# Fitting a minibinder to a PAS fold-4 domain

An exposed β-strand poses a double chemical problem. Its backbone needs hydrogen-bond partners in the right register, while the side chains around it, some oily and some polar, need neighbours of suitable size and character. The target here was a PAS fold-4 domain-containing protein from Rhodospirillales, and the binder was a 71-residue miniprotein. All structures and effects on binding were computed rather than measured, and they may be mistaken.

Target sequence: MSPEATRFAQACLALRNEGLLRKAAFRAENLPVDLLPNVAILDWAPPENLRVRLAGTALCTSYGRDITGLDVLDLPSGLPPEHNRDALMQALRTPDLTAHLVSFQHGGMTVAYERLAHPLVDTEGTARWLAVWVKLRPGLTRTVFMGLVGED

Starting binder: MRPPRDSEVEIHEYEYDDDEYIPYVTFYLPANNPRIYELYDDMLEVMERDARRGRRRFRRALRRLYRRYLR

Modelled complex:
Amino acid sequence: MSPEATRFAQACLALRNEGLLRKAAFRAENLPVDLLPNVAILDWAPPENLRVRLAGTALCTSYGRDITGLDVLDLPSGLPPEHNRDALMQALRTPDLTAHLVSFQHGGMTVAYERLAHPLVDTEGTARWLAVWVKLRPGLTRTVFMGLVGED
Amino acid sequence: MRPPRDSEVEIHEYEYDDDEYIPYVTFYLPANNPRIYELYDDMLEVMERDARRGRRRFRRALRRLYRRYLR
Repeated sequence: MSPEATRFAQACLALRNEGLLRKAAFRAENLPVDLLPNVAILDWAPPENLRVRLAGTALCTSYGRDITGLDVLDLPSGLPPEHNRDALMQALRTPDLTAHLVSFQHGGMTVAYERLAHPLVDTEGTARWLAVWVKLRPGLTRTVFMGLVGED
Repeated sequence: MRPPRDSEVEIHEYEYDDDEYIPYVTFYLPANNPRIYELYDDMLEVMERDARRGRRRFRRALRRLYRRYLR
């Protein structure tokens, strides 16, 4: 795992209480500051969908827009939209860390990224949000996901 | 040390543009078995290196790593 992915995973595990990561504990002041630009929180949209609740600046830059409020089915990911939705829903249903390794084509190049995800629970212990960290490999420029928008 | 299990790592494949298969890989973490993290790093390297050379070679390389680690 990349050093940043490792630090995100460690931060999630350190913030857990009795194996659960509460939404209230997953706050910017509790996370390594250098990870924040690549963090997002997704709302569960029952029964089988997700919507962006908030997204870090590097993620929004990668899309060329603010992605807050977007349905996951409308987010380019290098995967077909329904497969991306299903992968994130599977992560929401997994009571621990999930890591995805994804590759896709952009401008005749193959691009790889790491995605880490952990469910966030409410006060009753129900997973209602997904914490996500995504970073492109290696050092890709802004607008990589903008190119994918035209390819849907 | 035990091999990784198929419940700990999954290769997902989907058809894109008719005959094109694009895999992605899911890991269920944290793992007490360091072999899972070794497989992760090897697969990430394959994704960065071999995806540039053609999708069929890339798919084959990921499948070979999977079989080698899981026996």

At the outset, the binder's second strand paired with the target's strand around A99 and L101. Its first strand reached the target's G78–P80 loop, and its first helix lay across the target's sheet and N-terminus.

## The pairing strand and the loop beside it

The first step made the binder replacements P23→F + Y24→L, and predicted affinity increased. Proline has no backbone NH to donate, and with phenylalanine there, position 23 formed a backbone hydrogen bond with the target's S103. L24 kept the contact with the target's L79 and traded V102 for H100. The binder's Y21 also paired with the target's Q105, so a longer stretch of paired strand probably helped. Both replacements entered the running best.

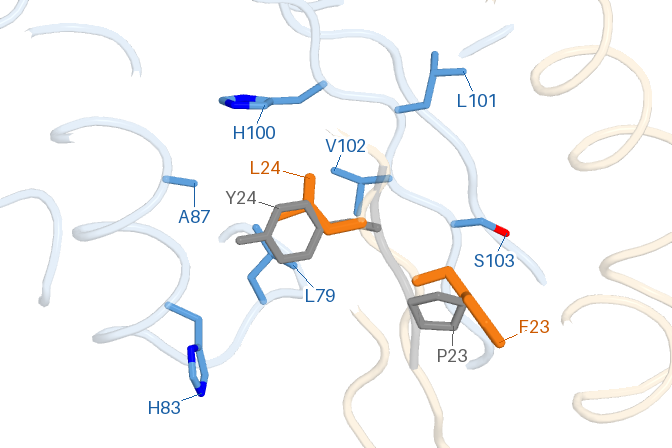
P23→F + Y24→L near the target's L79, H100 and S103, with old side chains in gray, new ones in orange and target residues in blue. Dashes in these pictures mark polar contacts in a single prediction; the text goes by what most predictions agree on, which may be fewer bonds.

With Y16→L + D50→Q, the design was expected to be a weaker binder. The binder's Y16 had hydrogen-bonded to the backbone of the target's G78 and rested on P80, whereas leucine made no lasting contact. Position 50 had no steady target partner in either form, but its share of the loss remained unknown.

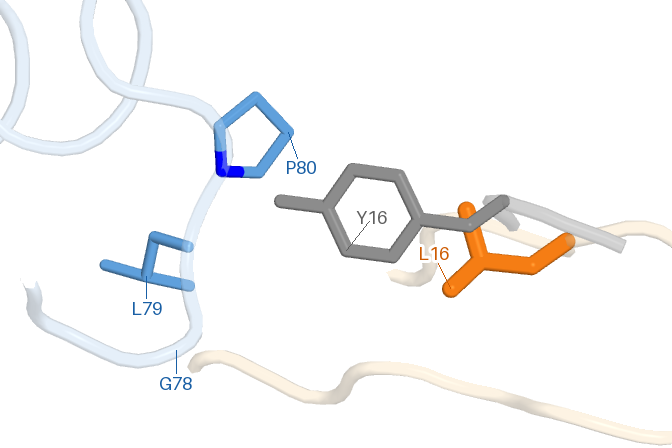
Y16→L beside the target's G78, L79 and P80.

Y16→M + E20→Y lowered predicted affinity. M16 still touched the target's P80 but had no hydroxyl to offer G78. The new Y20 took up a bond to that backbone and lay against the target's F104 and H106. These added contacts left the decline without a clear explanation.

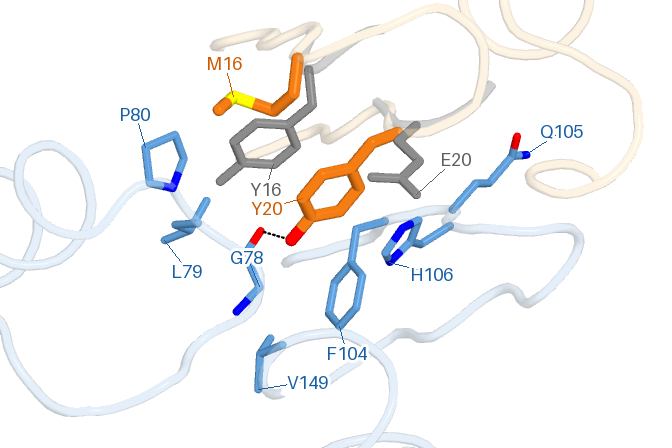
Y16→M + E20→Y with the target's G78, P80, F104 and H106.

Next came Y21→R + D41→Y, for which predicted affinity decreased. The binder's Y21 had held the target's Q105 through backbone pairing, a further hydrogen bond and packing, while arginine only grazed it. In the helix, tyrosine lost the bond that D41 had made to the backbone of the target's M1. Either loss could have mattered.

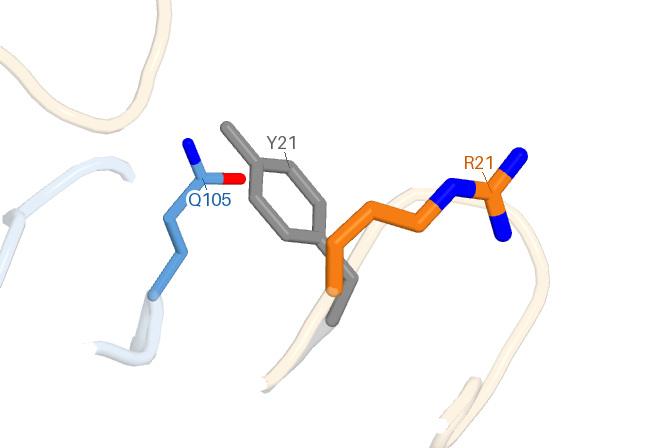
Y21→R next to the target's Q105.

I22→A + F27→I gave what was expected to be a stronger binder. Alanine kept the contact with the target's F104 but gave up G78 and L79. I27 preserved the backbone bond to the target's A99 without phenylalanine's packing on L101. Smaller side chains may have let the strand settle more comfortably, although the contacts did not show why the pair helped. Both joined the running best.

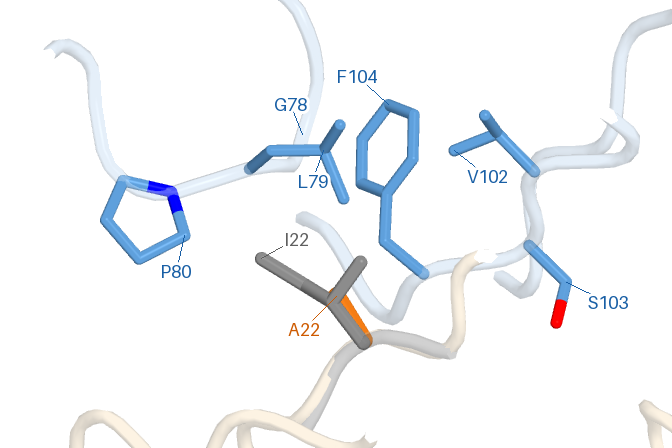
I22→A among the target's G78, L79 and F104.

After Y21→M + Y28→S, predicted affinity fell sharply. M21 retained backbone bonding to the target's Q105 but not the tyrosine's packing. The binder's Y28 had covered the target's Q90, T94 and T98, and the small serine merely brushed L97. Removing broad aromatic surfaces from both ends of the strand was a plausible cause.

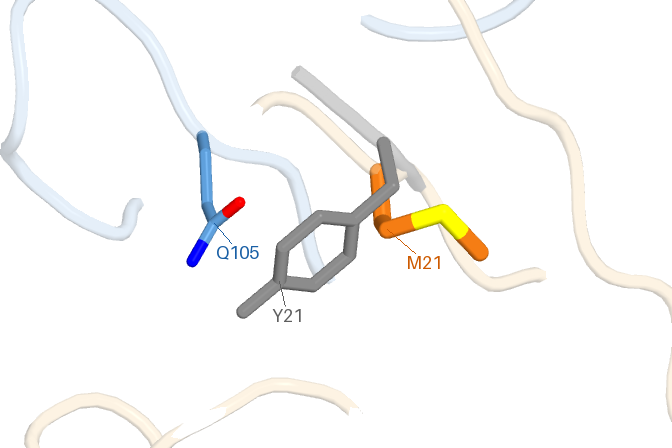
Y21→M beside the target's Q105.

## Contacts along the helix and the strands

Y16→I + E48→A left predicted affinity about the same, and the running best stayed in place. I16 touched the target's P80 without bonding to G78, and A48 gave up the salt bridge to the target's R137. Neither polar interaction therefore seemed essential, a warning against blaming the earlier declines on the loss of Y16 alone.

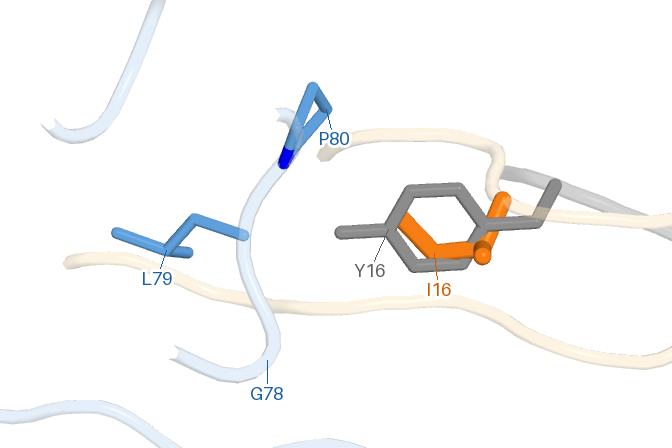
Y16→I against the target's G78–P80 loop.

The step to Y37→S + R52→E decreased predicted affinity. Serine lost the contact that the binder's Y37 had made with the target's M1, whose flexible, nonpolar side chain suits an aromatic neighbour. Position 52 still touched the target's T110, though its reversed charge could also have contributed.

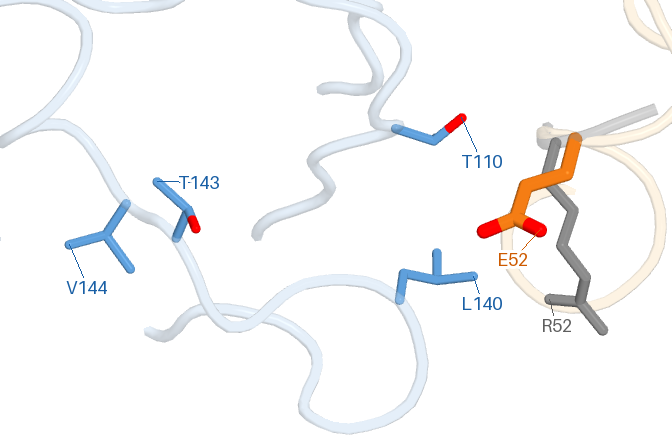
R52→E near the target's T110.

L24→M + M43→G was expected to make a much weaker binder. M24 reached more of the target, adding A87 and V102 to L79 and H100. Position 43 scarcely met the target's L101 before or after. Glycine tends to destabilize helices, so the cost may have lain in the binder's own fold, although a poorer fit at position 24 was also possible.

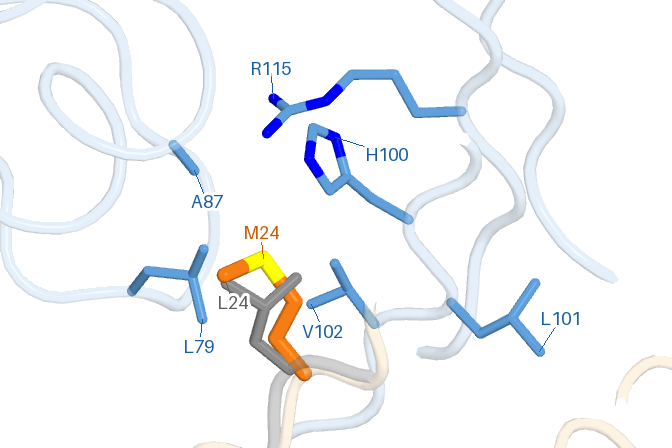
L24→M among the target's L79, A87, H100 and V102.

Predicted affinity also dropped with Y21→S + M43→I. Serine kept the backbone pairing with the target's Q105 but lost the other hydrogen bond and the packing, while I43 gained contact with the target's L101. Like arginine and methionine before it, serine lacked tyrosine's ring, which suggested that the ring mattered at position 21.

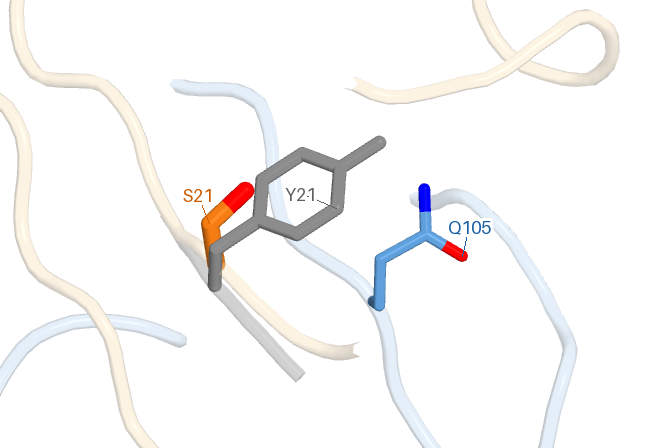
Y21→S alongside the target's Q105.

V25→Y + M43→F brought a large decrease in predicted affinity. Both new rings pressed on the target's L101, and position 25 kept its backbone bond to that residue. Crowding between the binder's strand and helix was one possibility. With glycine, isoleucine and phenylalanine all appearing in poorer designs, position 43 may have needed methionine's long, adaptable shape.

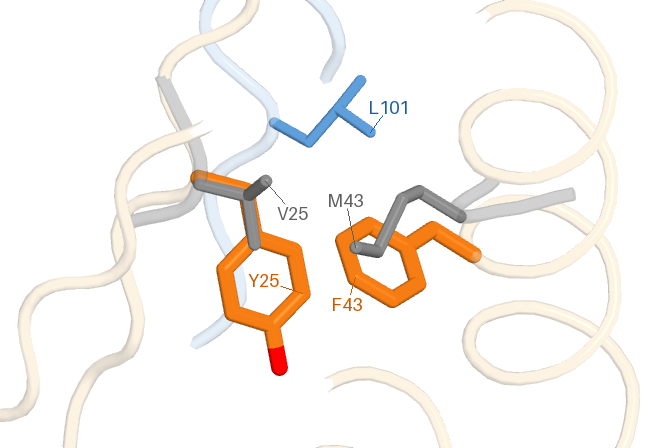
V25→Y + M43→F around the target's L101.

The design carrying V25→M + Y37→G was expected to bind more weakly. Methionine, like tyrosine at position 25, added packing on the target's L101, again in a design that fared worse. Glycine removed the contact with the target's M1, as serine had done at position 37, and may also have loosened the helix.

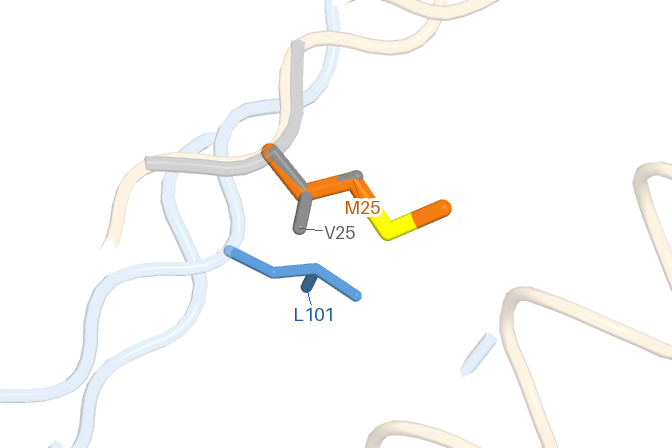
V25→M next to the target's L101.

## The target's N-terminus and the flanking loops

With P3→R + D41→S, predicted affinity increased. The binder's position 3 had no persistent target contact either way. S41 kept the hydrogen bond to the backbone of the target's M1, which tyrosine had lost, and the binder's L44 gained contact with the target's S2. A small, neutral hydrogen-bonding group may have suited this spot, but the pair also made the binder more positive, and neither replacement was tested alone. Both were carried forward.

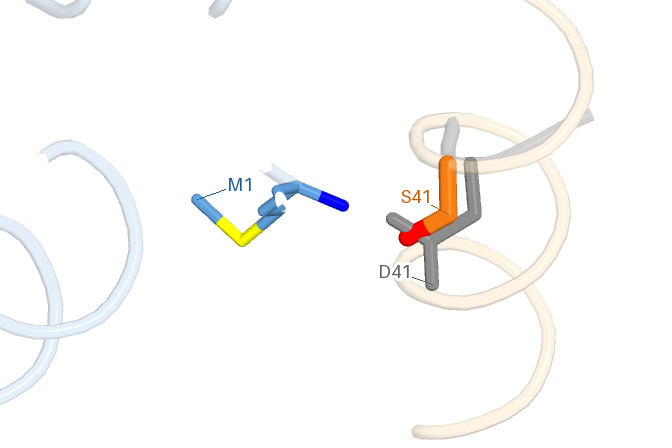
D41→S beside the target's M1.

Y16→L + D50→Q, repeated on the new running best, decreased predicted affinity. This time L16 touched the target's P80, though the bond to G78 was again absent. Q50 had no stable target partner, while the binder's L44 lost the target's M1 and S2. Since isoleucine had been tolerated at position 16, suspicion fell partly on the replacement at 50.

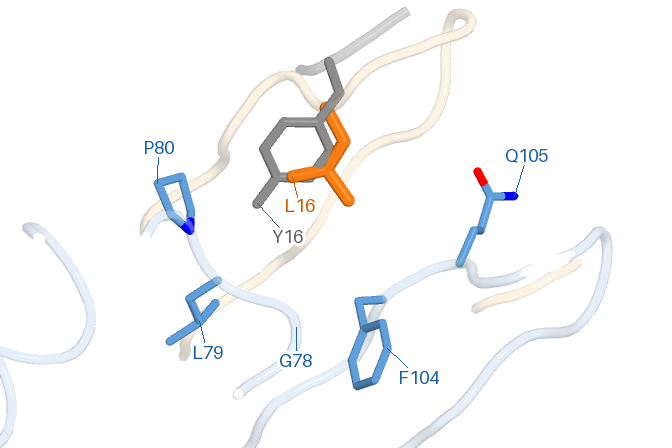
Y16→L near the target's G78, L79 and P80.

Y14→I + D50→Q yielded a design expected to be a weaker binder. The binder's Y14 had lain against the target's L79, P80 and H83 and hydrogen-bonded to the histidine. Isoleucine kept the packing on P80 and H83 but lost L79 and the bond. Q50 again made no steady contact.

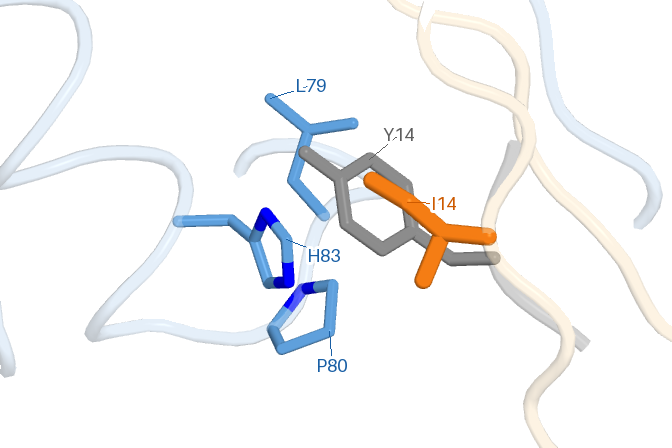
Y14→I facing the target's L79, P80 and H83.

For Y14→I + N32→I, predicted affinity went down as well. I14 showed the same losses, and the binder's position 32 had no lasting contact in either form. Elsewhere, the binder's Y21 lost its backbone pairing with the target's Q105. A decline with two different partners suggested that tyrosine's reach and hydroxyl were useful at position 14.

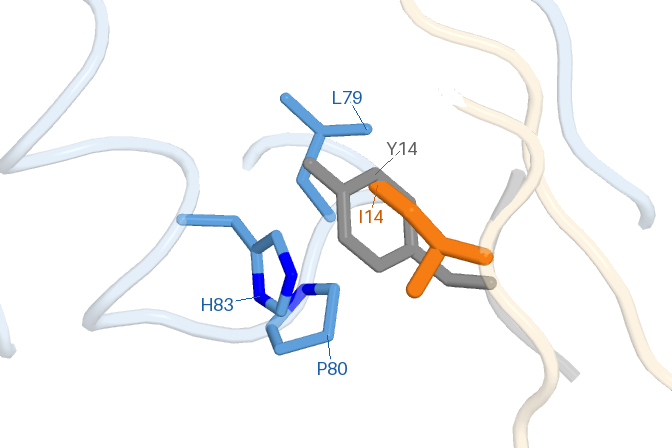
Y14→I with the target's L79, P80 and H83.

H12→D + D50→Q reduced predicted affinity. Neither binder position held a steady contact with the target before or after, so direct interactions did not explain the result. Every design containing Q50 had fared worse, hinting at an indirect role for D50, though it was never changed alone.

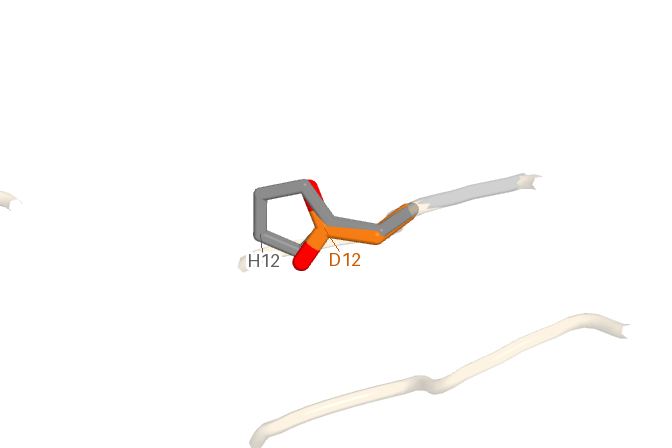
H12→D, with no target residue close enough to be drawn.

A22→K + L29→N was expected to give a far weaker binder. Lysine touched the target's G78 as well as F104, bringing bulk and charge to a spot where alanine had sufficed. The binder's Y16 meanwhile lost its hold on the target's loop. N29 kept the backbone bond to the target's L97 but exchanged packing on L97 and A99 for contact with D96. Either polar side chain may have been ill suited to its largely nonpolar surroundings.

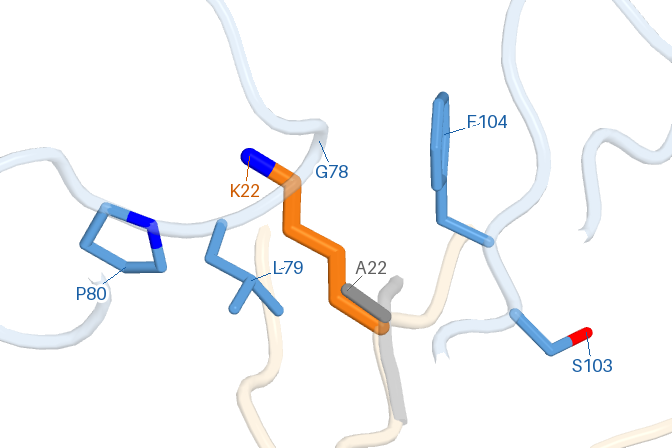
A22→K near the target's G78 and F104.

## The assembled interface

The best design overall carried P3→R + I22→A + P23→F + Y24→L + F27→I + D41→S. It was expected to be a much stronger binder than the starting design, and its interface was modelled with confidence.

Final binder: MRRPRDSEVEIHEYEYDDDEYAFLVTIYLPANNPRIYELYSDMLEVMERDARRGRRRFRRALRRLYRRYLR

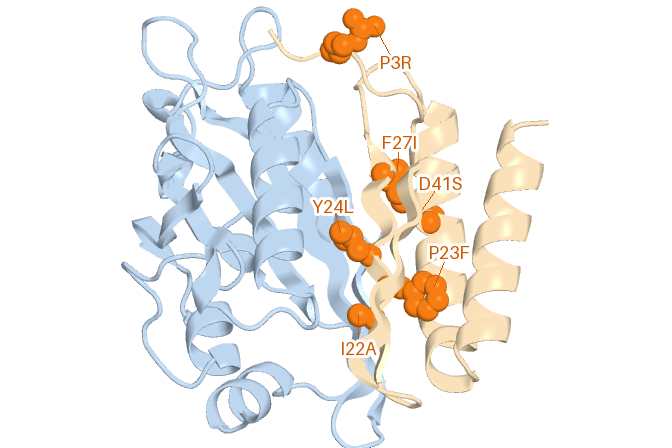
The whole final complex, with the target in pale blue, the binder in pale orange and the side chains that differ from the start as orange spheres.

The predictions favored a binder strand, positions 21–29, that paired with the target's backbone from Q105 to L97 and had no proline at 23. Along it they favored tyrosines at 21 and 28, alanine at 22, valine at 25, and aliphatic side chains at 24, 27 and 29. The binder's Y14 suited the target's L79, P80 and H83, while position 16 appeared more forgiving.

In the helix, the favored design placed Y37 and a small hydrogen-bonding residue at 41 by the target's M1. The binder's Y40, L44 and M47 covered the target's L101, although these were never varied, and the salt bridge from the binder's E48 appeared dispensable.

Because replacements came in pairs, individual preferences remained inferences. The predictions disfavored designs with glycine in the helix, larger side chains at 25, polar ones at 22 and 29, or replacements of M43 and D50. Extra contacts alone were no reliable sign of higher predicted affinity.